# Minibinder designs against the head-to-tail stopper

A proline at the start of a helix sits in the middle of this site on the head-to-tail stopper, flanked by a proline-rich loop and strands bearing glutamates and tryptophans. The binder is a helical protein of 77 residues. All structures and binding outcomes here are computational estimates, and none has been measured.

Target sequence: MERIDEDTVTFVKIGKGGRSDRGIPQAVEESSEDVEWCSFQPLGVHYHVTDVSLPDATDRCLAPPVPAAIECKAGDKLTFHGVSHLVLGVRDHWDKGKLQHLTVITKRWEQ

Starting binder: QSFLENLRKSAKRYARMFNRMEKRLGGNEDSIEISIRWFVRSLKRKMSPEELSVLVDEIAKRLNKFHASVLKRYAAQ

In silico complex, binder last:
């Protein structure tokens, strides 16, 4: 039986490094890091009923507390199975005063 | 070709990542140590022991004493 934490997800850090030819700030990919032992899950229909803070969310990624996941923030990107997902927010899960894992809430990007 | 130059670029990137991680964790040493252990576990799957040793030395040079000692300890296991 496959465990739910066997996904590898690419965490892409997005910064404000670029500008268009008219000077408008543009998001650029600063770096990426593959994070093993994740669980990338679609959100169920009940997510919107019980946790409505991010109504556009489509998926979540449970990630181990590696540096790339810890520094993840809204506006960053995750890539999984060739599909890009916009990070909407990150929830820390603490157990006995220690960071146990992170839940990254995402929205599938159709571009 | 610059294998060592690429490792040094990676080491600078990882050191900045550790600094951002520490800020996010509010300096919680137990959580930082756990995160470093996961980081080393991941690196061991991606590179040879020789590459790992060089990369770890390069990262450690750019870290505070606590982070460097933890990193080196888990890399040596």
């Amino acid at each position: 039986m496959e465990r739910i934490d066997e996904d590898t997800v690419t965490f892409v850090k997005i910064g404000k490094g670029g500008r268009s030819d008219r000077g408008i700030p543009q998001a650029v990919e600063e770096s990426s890091e593959d994070v093993e032992w994740c669980s990338f899950q679609p959100l169920g229909v009940h997510y919107h009923v019980t946790d409505v803070s991010l109504p556009d969310a489509t998926d979540r990624c449970l990630a181990p507390p590696v540096p790339a996941a810890i520094e993840c923030k809204a506006g960053d990107k995750l890539t999984f199975h060739g599909v890009s997902h916009l990070v909407l927010g990150v929830r820390d899960h603490w157990d006995k005063g220690k960071l146990q894992h992170l839940t990254v809430i995402t929205k599938r990007w159709e571009q | 070709q610059s294998f060592l130059e690429n490792l040094r670029k990676s080491a600078k990137r990882y050191a900045r990542m550790f600094n951002r991680m520490e800020k996010r964790l509010g300096g919680n040493e137990d959580s930082i140590e756990i995160s470093i252990r996961w980081f080393v576990r991941s690196l061991k799957r991606k590179m040879s022991p020789e590459e790992l040793s060089v990369l770890v030395d390069e990262i450690a040079k750019r870290l505070n004493k606590f982070h460097a000692s933890v990193l080196k300890r888990y890399a040596a296991q």

Initially, the binder's M17, F18, M21 and F39 surround that proline, the target's P67. Binder helix 1 also runs past target E33, I70 and E71, while helix 2 passes K98, P65, W37 and E36. Each design is made from, and compared with, the parent sequence, meaning the best one so far. Edits always refer to the binder.

## Design 1: R41M

The R41M variant brings no predicted gain or loss in binding. R41, on helix 2, lies against the target's W37, whereas methionine finds no lasting partner. Binder I34 and W38 meanwhile pick up target M1. The arginine's contact appears dispensable or compensated, and the parent sequence stays.

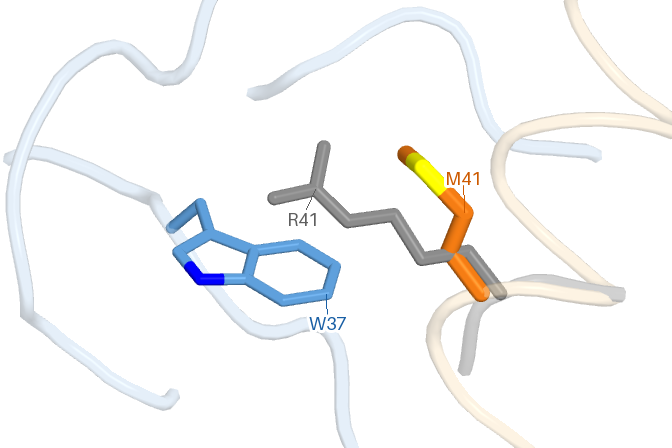
R41M beside target W37, with the old side chain in gray, the new one in orange and target residues in blue. The close-ups each come from a single predicted structure, whose polar contacts are dashed; the text goes by what most predictions agree on, which may be fewer bonds.

## Design 2: W38L

Predicted binding strength for the W38L variant is far higher than for the parent sequence. The tryptophan on helix 2 spreads across target W37, P64, P65 and V66. Leucine keeps P65 and V66, gives up the others and reaches E2. Elsewhere, binder R41 forms a salt bridge with E2, S35 meets P67 and R13 meets target S31, while R20 leaves K13.

A smaller nonpolar side chain may let the helix settle more comfortably against the proline-rich loop. W38L is carried forward.

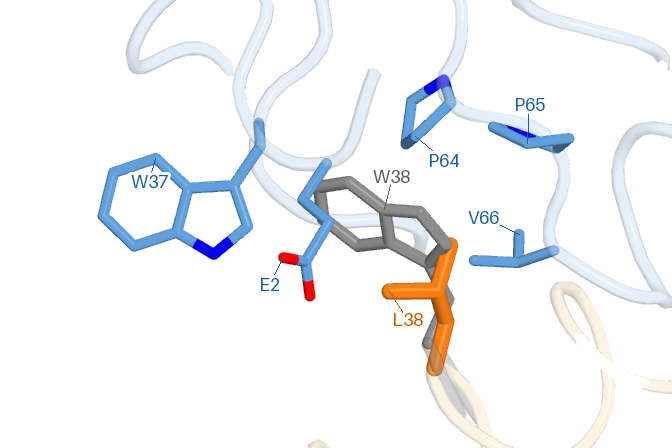
W38L with target E2, W37, P64, P65 and V66.

## Design 3: S42Q

In the presence of S42Q, modelled binding appears enhanced. Serine, on helix 2, only grazes the target's E36. The longer glutamine hydrogen-bonds to the E36 backbone and rests against E36 and W37. Binder R45 also settles against that pair, and K46 bonds to the backbone of target D34, although the contacts from S35 to P67 and L38 to V66 lapse.

An amide with this reach plausibly suits the strand's exposed backbone. S42Q joins the parent sequence.

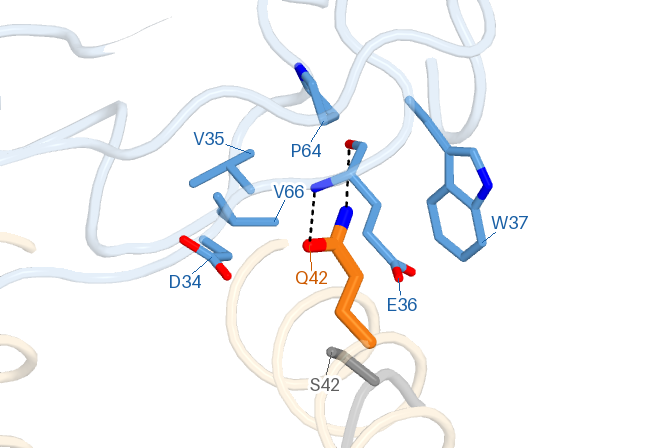
S42Q with target D34, V35, E36 and W37.

## Design 4: R24K

In the R24K variant, the binder's predicted hold on the target is essentially unchanged. R24, on helix 1, hydrogen-bonds to the backbones of target I70 and C72 and forms a salt bridge with D92. Lysine retains only the bond and side-chain contact with I70. The arginine's additional interactions seem to count for little, and the edit is not adopted.

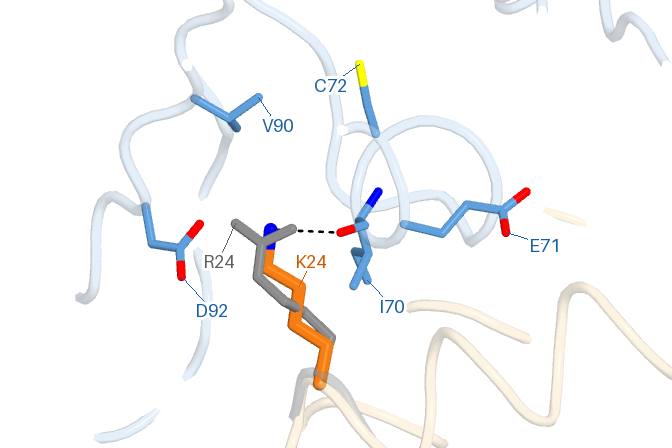
R24K with target I70, E71, C72 and D92.

## Design 5: D30Y and F39Y

On this prediction, D30Y with F39Y would make binding much weaker. In the parent sequence these helix 2 residues touch target K98 and P67, respectively. The variant cannot be placed reliably, so its contacts are unknown. A hydroxyl might be hard to accommodate beside P67, or a ring might crowd K98, but the two effects cannot be separated. Both edits are discarded.

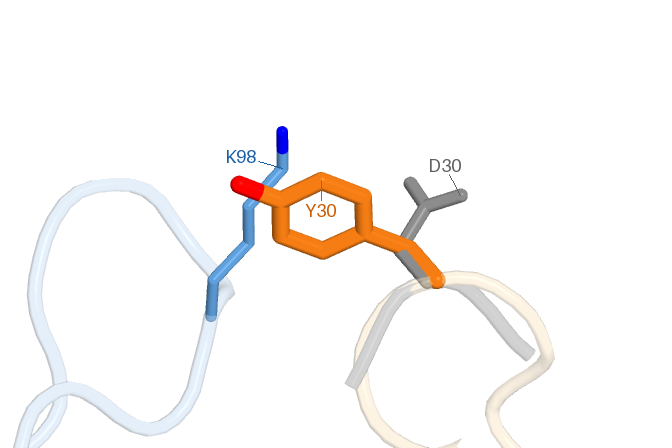
D30Y near target K98, with the variant laid onto the parent's pose.

## Design 6: M17R and L38H

Per the model, M17R with L38H probably impairs recognition of the target severely. M17, on helix 1, covers target P67, A68 and E71. Arginine gains a salt bridge to E71 but abandons P67 and A68. Histidine at 38 keeps leucine's partners, E2 and P65, and adds P64. The binder also loses contacts from R20 to E71, R24 to C72 and L25 to I70.

Both edits put polar groups by the prolines, so either could be responsible. The new salt bridge does not rescue the pair, which is dropped.

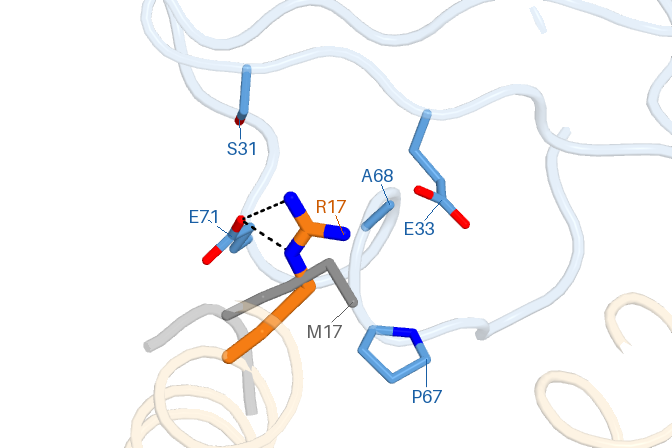
M17R with target P67, A68 and E71.

## Design 7: Q1P and Q42M

The Q1P and Q42M variant is one to drop, with much worse predicted binding. Neither residue at the binder's N-terminus has a regular target partner. At 42, methionine loses the hydrogen bond to target E36 and merely brushes D34 and V66. Binder R45 loosens from E36 and K46 loses its bond to D34, though R24 gains contact with E71.

Methionine has roughly glutamine's length but cannot donate a hydrogen bond, making it the likelier cause. An effect of the proline is not excluded.

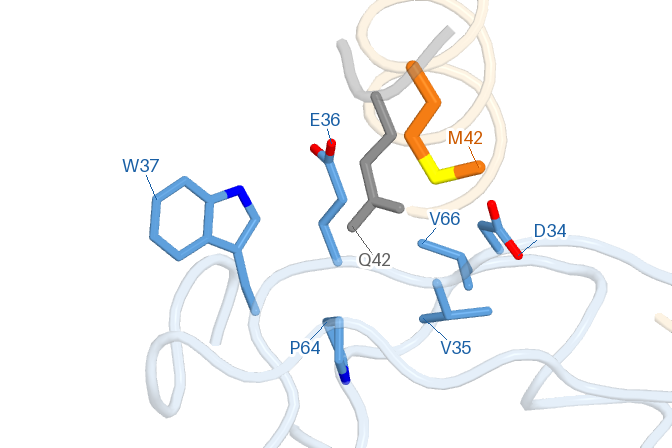
Q42M with target D34, E36, W37 and V66.

## Design 8: M17V and S31F

Computed binding strength for the M17V and S31F variant seems far lower than for the parent sequence. The edits replace the methionine over target P67, A68 and E71, and the helix 2 serine bonded to the backbone of target L99. No dependable arrangement of the complex emerges. Valine is shorter and less suited to helices, while phenylalanine exchanges a small hydrogen-bonding group for a bulky ring. Either could disrupt the fit, and neither is kept.

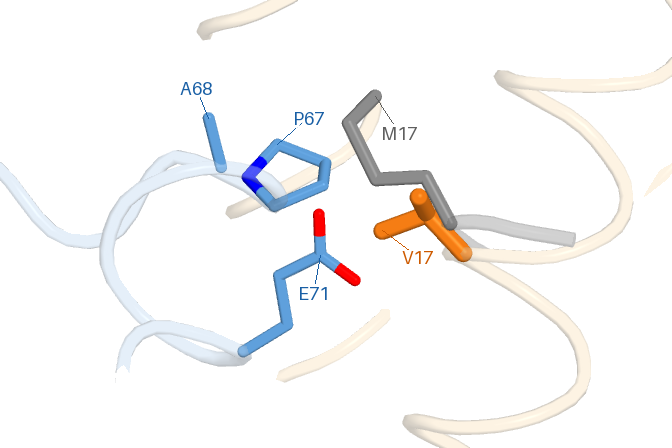
M17V near target P67, A68 and E71, with the variant superimposed on the parent's pose.

## Design 9: Y14S and R45H

With Y14S and R45H present, predicted binding appears diminished. Y14, on helix 1, lies against target E33 and hydrogen-bonds to it, while serine makes no sustained contact. On helix 2, histidine stays against E36 and W37 but replaces arginine's salt bridge to E36 with a hydrogen bond. Both edits reduce engagement with the acidic strand, which may explain the decline, though their shares are unknown. The parent sequence stands.

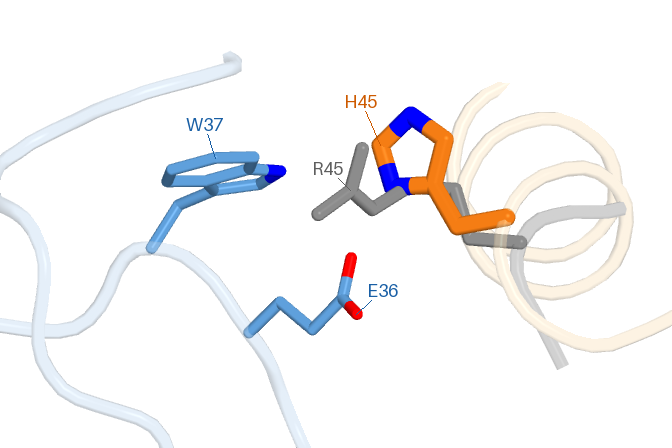
R45H with target E36 and W37.

## Design 10: F39L

In the F39L variant, the binder's modelled hold is much weaker. Leucine still touches target P67, as phenylalanine does, but binder R41 no longer rests against E2, nor Q42 against W37. Aromatic faces stack well on proline rings, so the phenylalanine may provide a fit that also positions the rest of helix 2. The small contact changes alone do not explain so large a decline. F39 is retained.

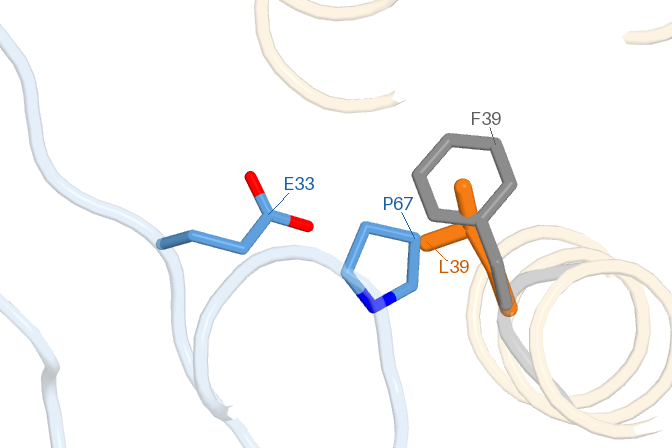
F39L with target E33 and P67.

## Design 11: L38E

On this prediction, L38E would weaken binding sharply. Leucine sits against target E2 and P65, and glutamate leaves both, touching only V66. A carboxylate is probably unwelcome between a nonpolar loop and another glutamate. Together with the tryptophan and histidine designs, this suggests that position 38 prefers a medium-sized hydrocarbon side chain. Leucine stays.

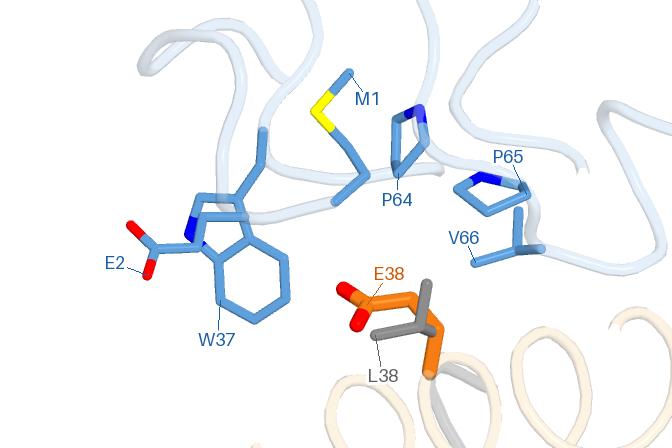
L38E with target E2, P64, P65 and V66.

## Design 12: Q42D

Per the model, Q42D probably does serious harm to recognition of the target. Glutamine's backbone bond to target E36 and its contact with W37 have no clear counterpart, because the variant's placement is uncertain. Aspartate is shorter, lacks the amide donor and would bring negative charge near target D34 and E36. Repulsion is a plausible explanation, and the edit is rejected.

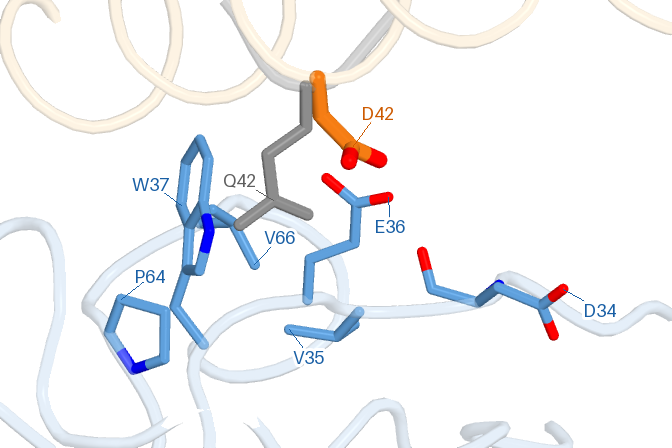
Q42D near target D34, E36 and W37, with the variant laid onto the parent's pose.

## Design 13: L25K and S35D

The L25K and S35D variant is a drop, being predicted to bind far worse. In the parent sequence, L25 on helix 1 lies against target I70 and W94, and S35 on helix 2 bonds to the P65 backbone. The variant yields no trustworthy complex. Each edit introduces charge beside nonpolar target residues, where shedding water would be costly, so either or both may be at fault.

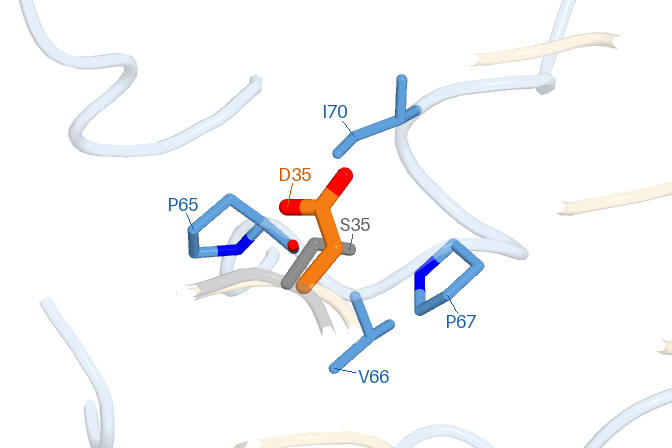
S35D near target P65, V66, P67 and I70, with the variant overlaid on the parent's pose.

## Design 14: D30Q

Predicted binding strength for the D30Q variant seems level with the parent sequence. Aspartate and glutamine both lie against target K98 from the start of helix 2. The negative charge therefore appears unnecessary, despite the neighboring lysine. With no advantage to the edit, D30 stays.

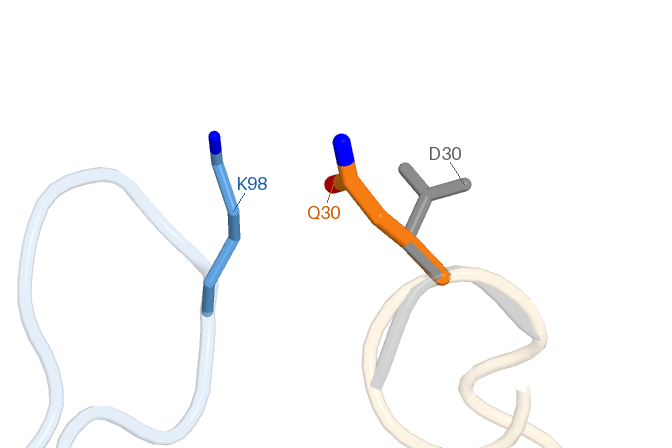
D30Q beside target K98.

## Design 15: S35A and I59L

In the presence of S35A and I59L, computed binding appears enhanced. Alanine gives up serine's hydrogen bond to the target's P65 backbone and nestles against P67. Position 59, on helix 3, has no consistent target contact with either side chain.

A methyl group suits the proline surface, and alanine favors helices, so S35A offers the more direct explanation. I59L could still help through the binder's own fold, and neither edit is tested alone. Both enter the parent sequence.

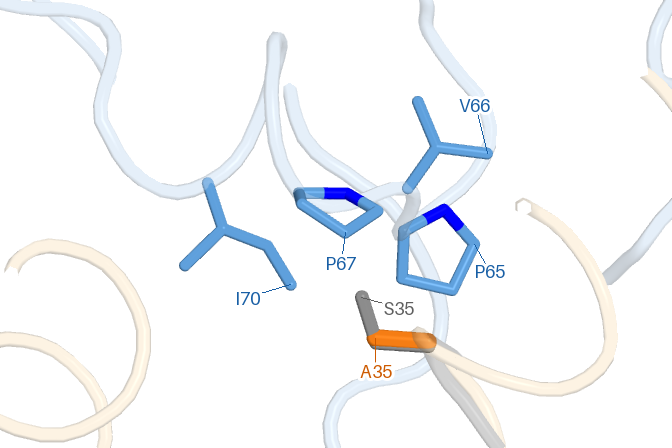
S35A with target P65, V66, P67 and I70.

## Design 16: R13M

In the R13M variant, the binder's predicted hold is about the same. R13, on helix 1, touches target S31 and forms a salt bridge with E33, and methionine keeps only the S31 contact. The bridge may be worth little because water competes for both charges. The edit is not carried forward.

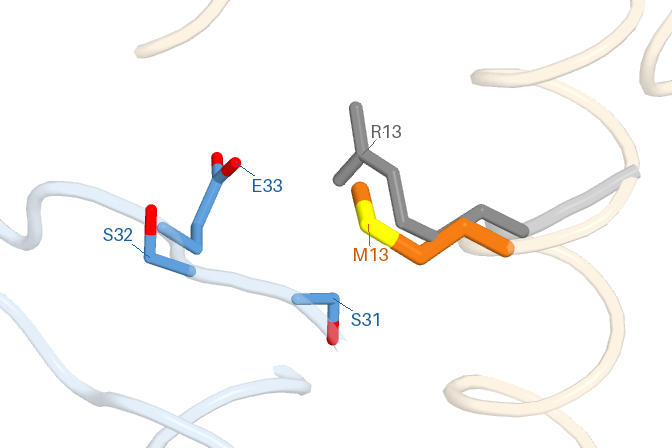
R13M with target S31, S32 and E33.

## Design 17: Q42S

On this prediction, Q42S would make binding little different. Serine loses the backbone bond to target E36 and only skims that residue. Contacts from binder I34 to K98, R41 to E2 and R45 to E36 also lapse, while N28 gains W94.

The contacts do not explain why reversing an earlier improvement costs so little. Glutamine's advantage may depend on the surrounding sequence, which now includes A35 and L59. The hydrogen bond is evidently not essential here, so its loss cannot by itself account for the methionine and aspartate results. Q42 remains.

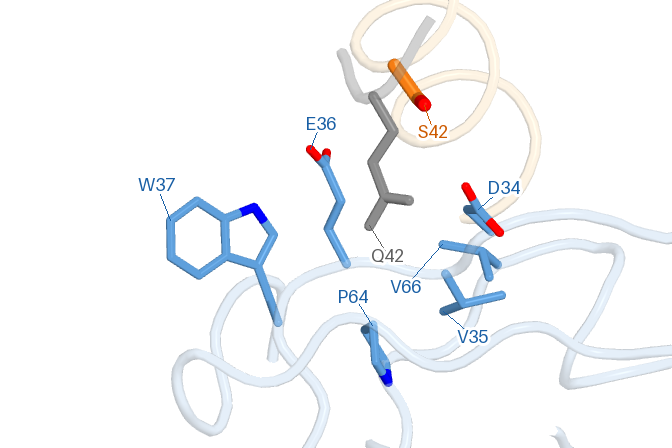
Q42S with target D34, V35, E36 and W37.

## Design 18: R24Y and D30W

Per the model, R24Y with D30W probably impairs recognition greatly. In the parent sequence, R24 bonds to the backbones of target I70, E71 and C72, and D30 touches K98. The variant has no convincing position on the target. Since lysine at 24 and glutamine at 30 are tolerated, rigid aromatic bulk at one or both positions is a reasonable suspect. Neither edit is kept.

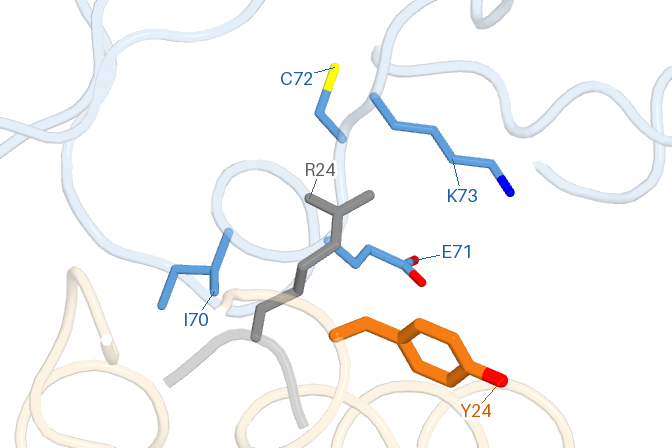
R24Y near target I70, E71, C72 and K73, with the variant laid onto the parent's pose.

## The resulting binder

The best sequence is design 15, which carries S35A, W38L, S42Q and I59L. Its interface is modelled with confidence, and it is predicted to bind far better than the starting binder.

Final binder: QSFLENLRKSAKRYARMFNRMEKRLGGNEDSIEIAIRLFVRQLKRKMSPEELSVLVDELAKRLNKFHASVLKRYAAQ

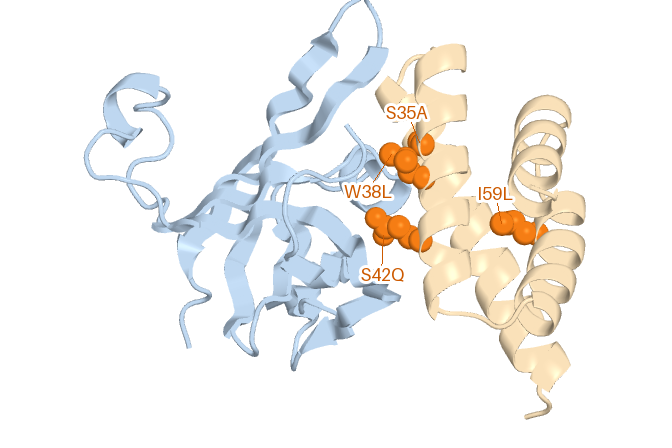
The final complex, with the target in pale blue, the binder in pale orange and side chains that differ from the start as orange spheres.

## What the predictions favor

The predictions favor a nonpolar center around the target's P65, P67 and I70, supplied by binder M17, F18, M21, L25, A35, L38 and F39. The clearest preferences are leucine at 38, over tryptophan or glutamate, and phenylalanine at 39, over leucine. Small, nonpolar alanine appears to suit 35, although that evidence comes from a paired edit. F18 and M21 are supported by their contacts alone.

Around this center, the favored design meets target backbone with polar side chains: R24 at I70 through C72, S31 at L99, Q42 at E36 and K46 at D34. Lysine also serves at 24, and serine at 42 in the final background. Binder Y14 and R45 engage target E33 and E36 and are best not replaced together. The charges at 13, 30 and 41 each appear dispensable in the backgrounds tested.

The predictions argue most directly against acidic residues at 38 and 42. Paired edits give less certain warnings against charge at 17, 25 or 35, valine at 17, histidine at 38, tyrosine at 39, methionine at 42 and aromatic rings at 24, 30 or 31.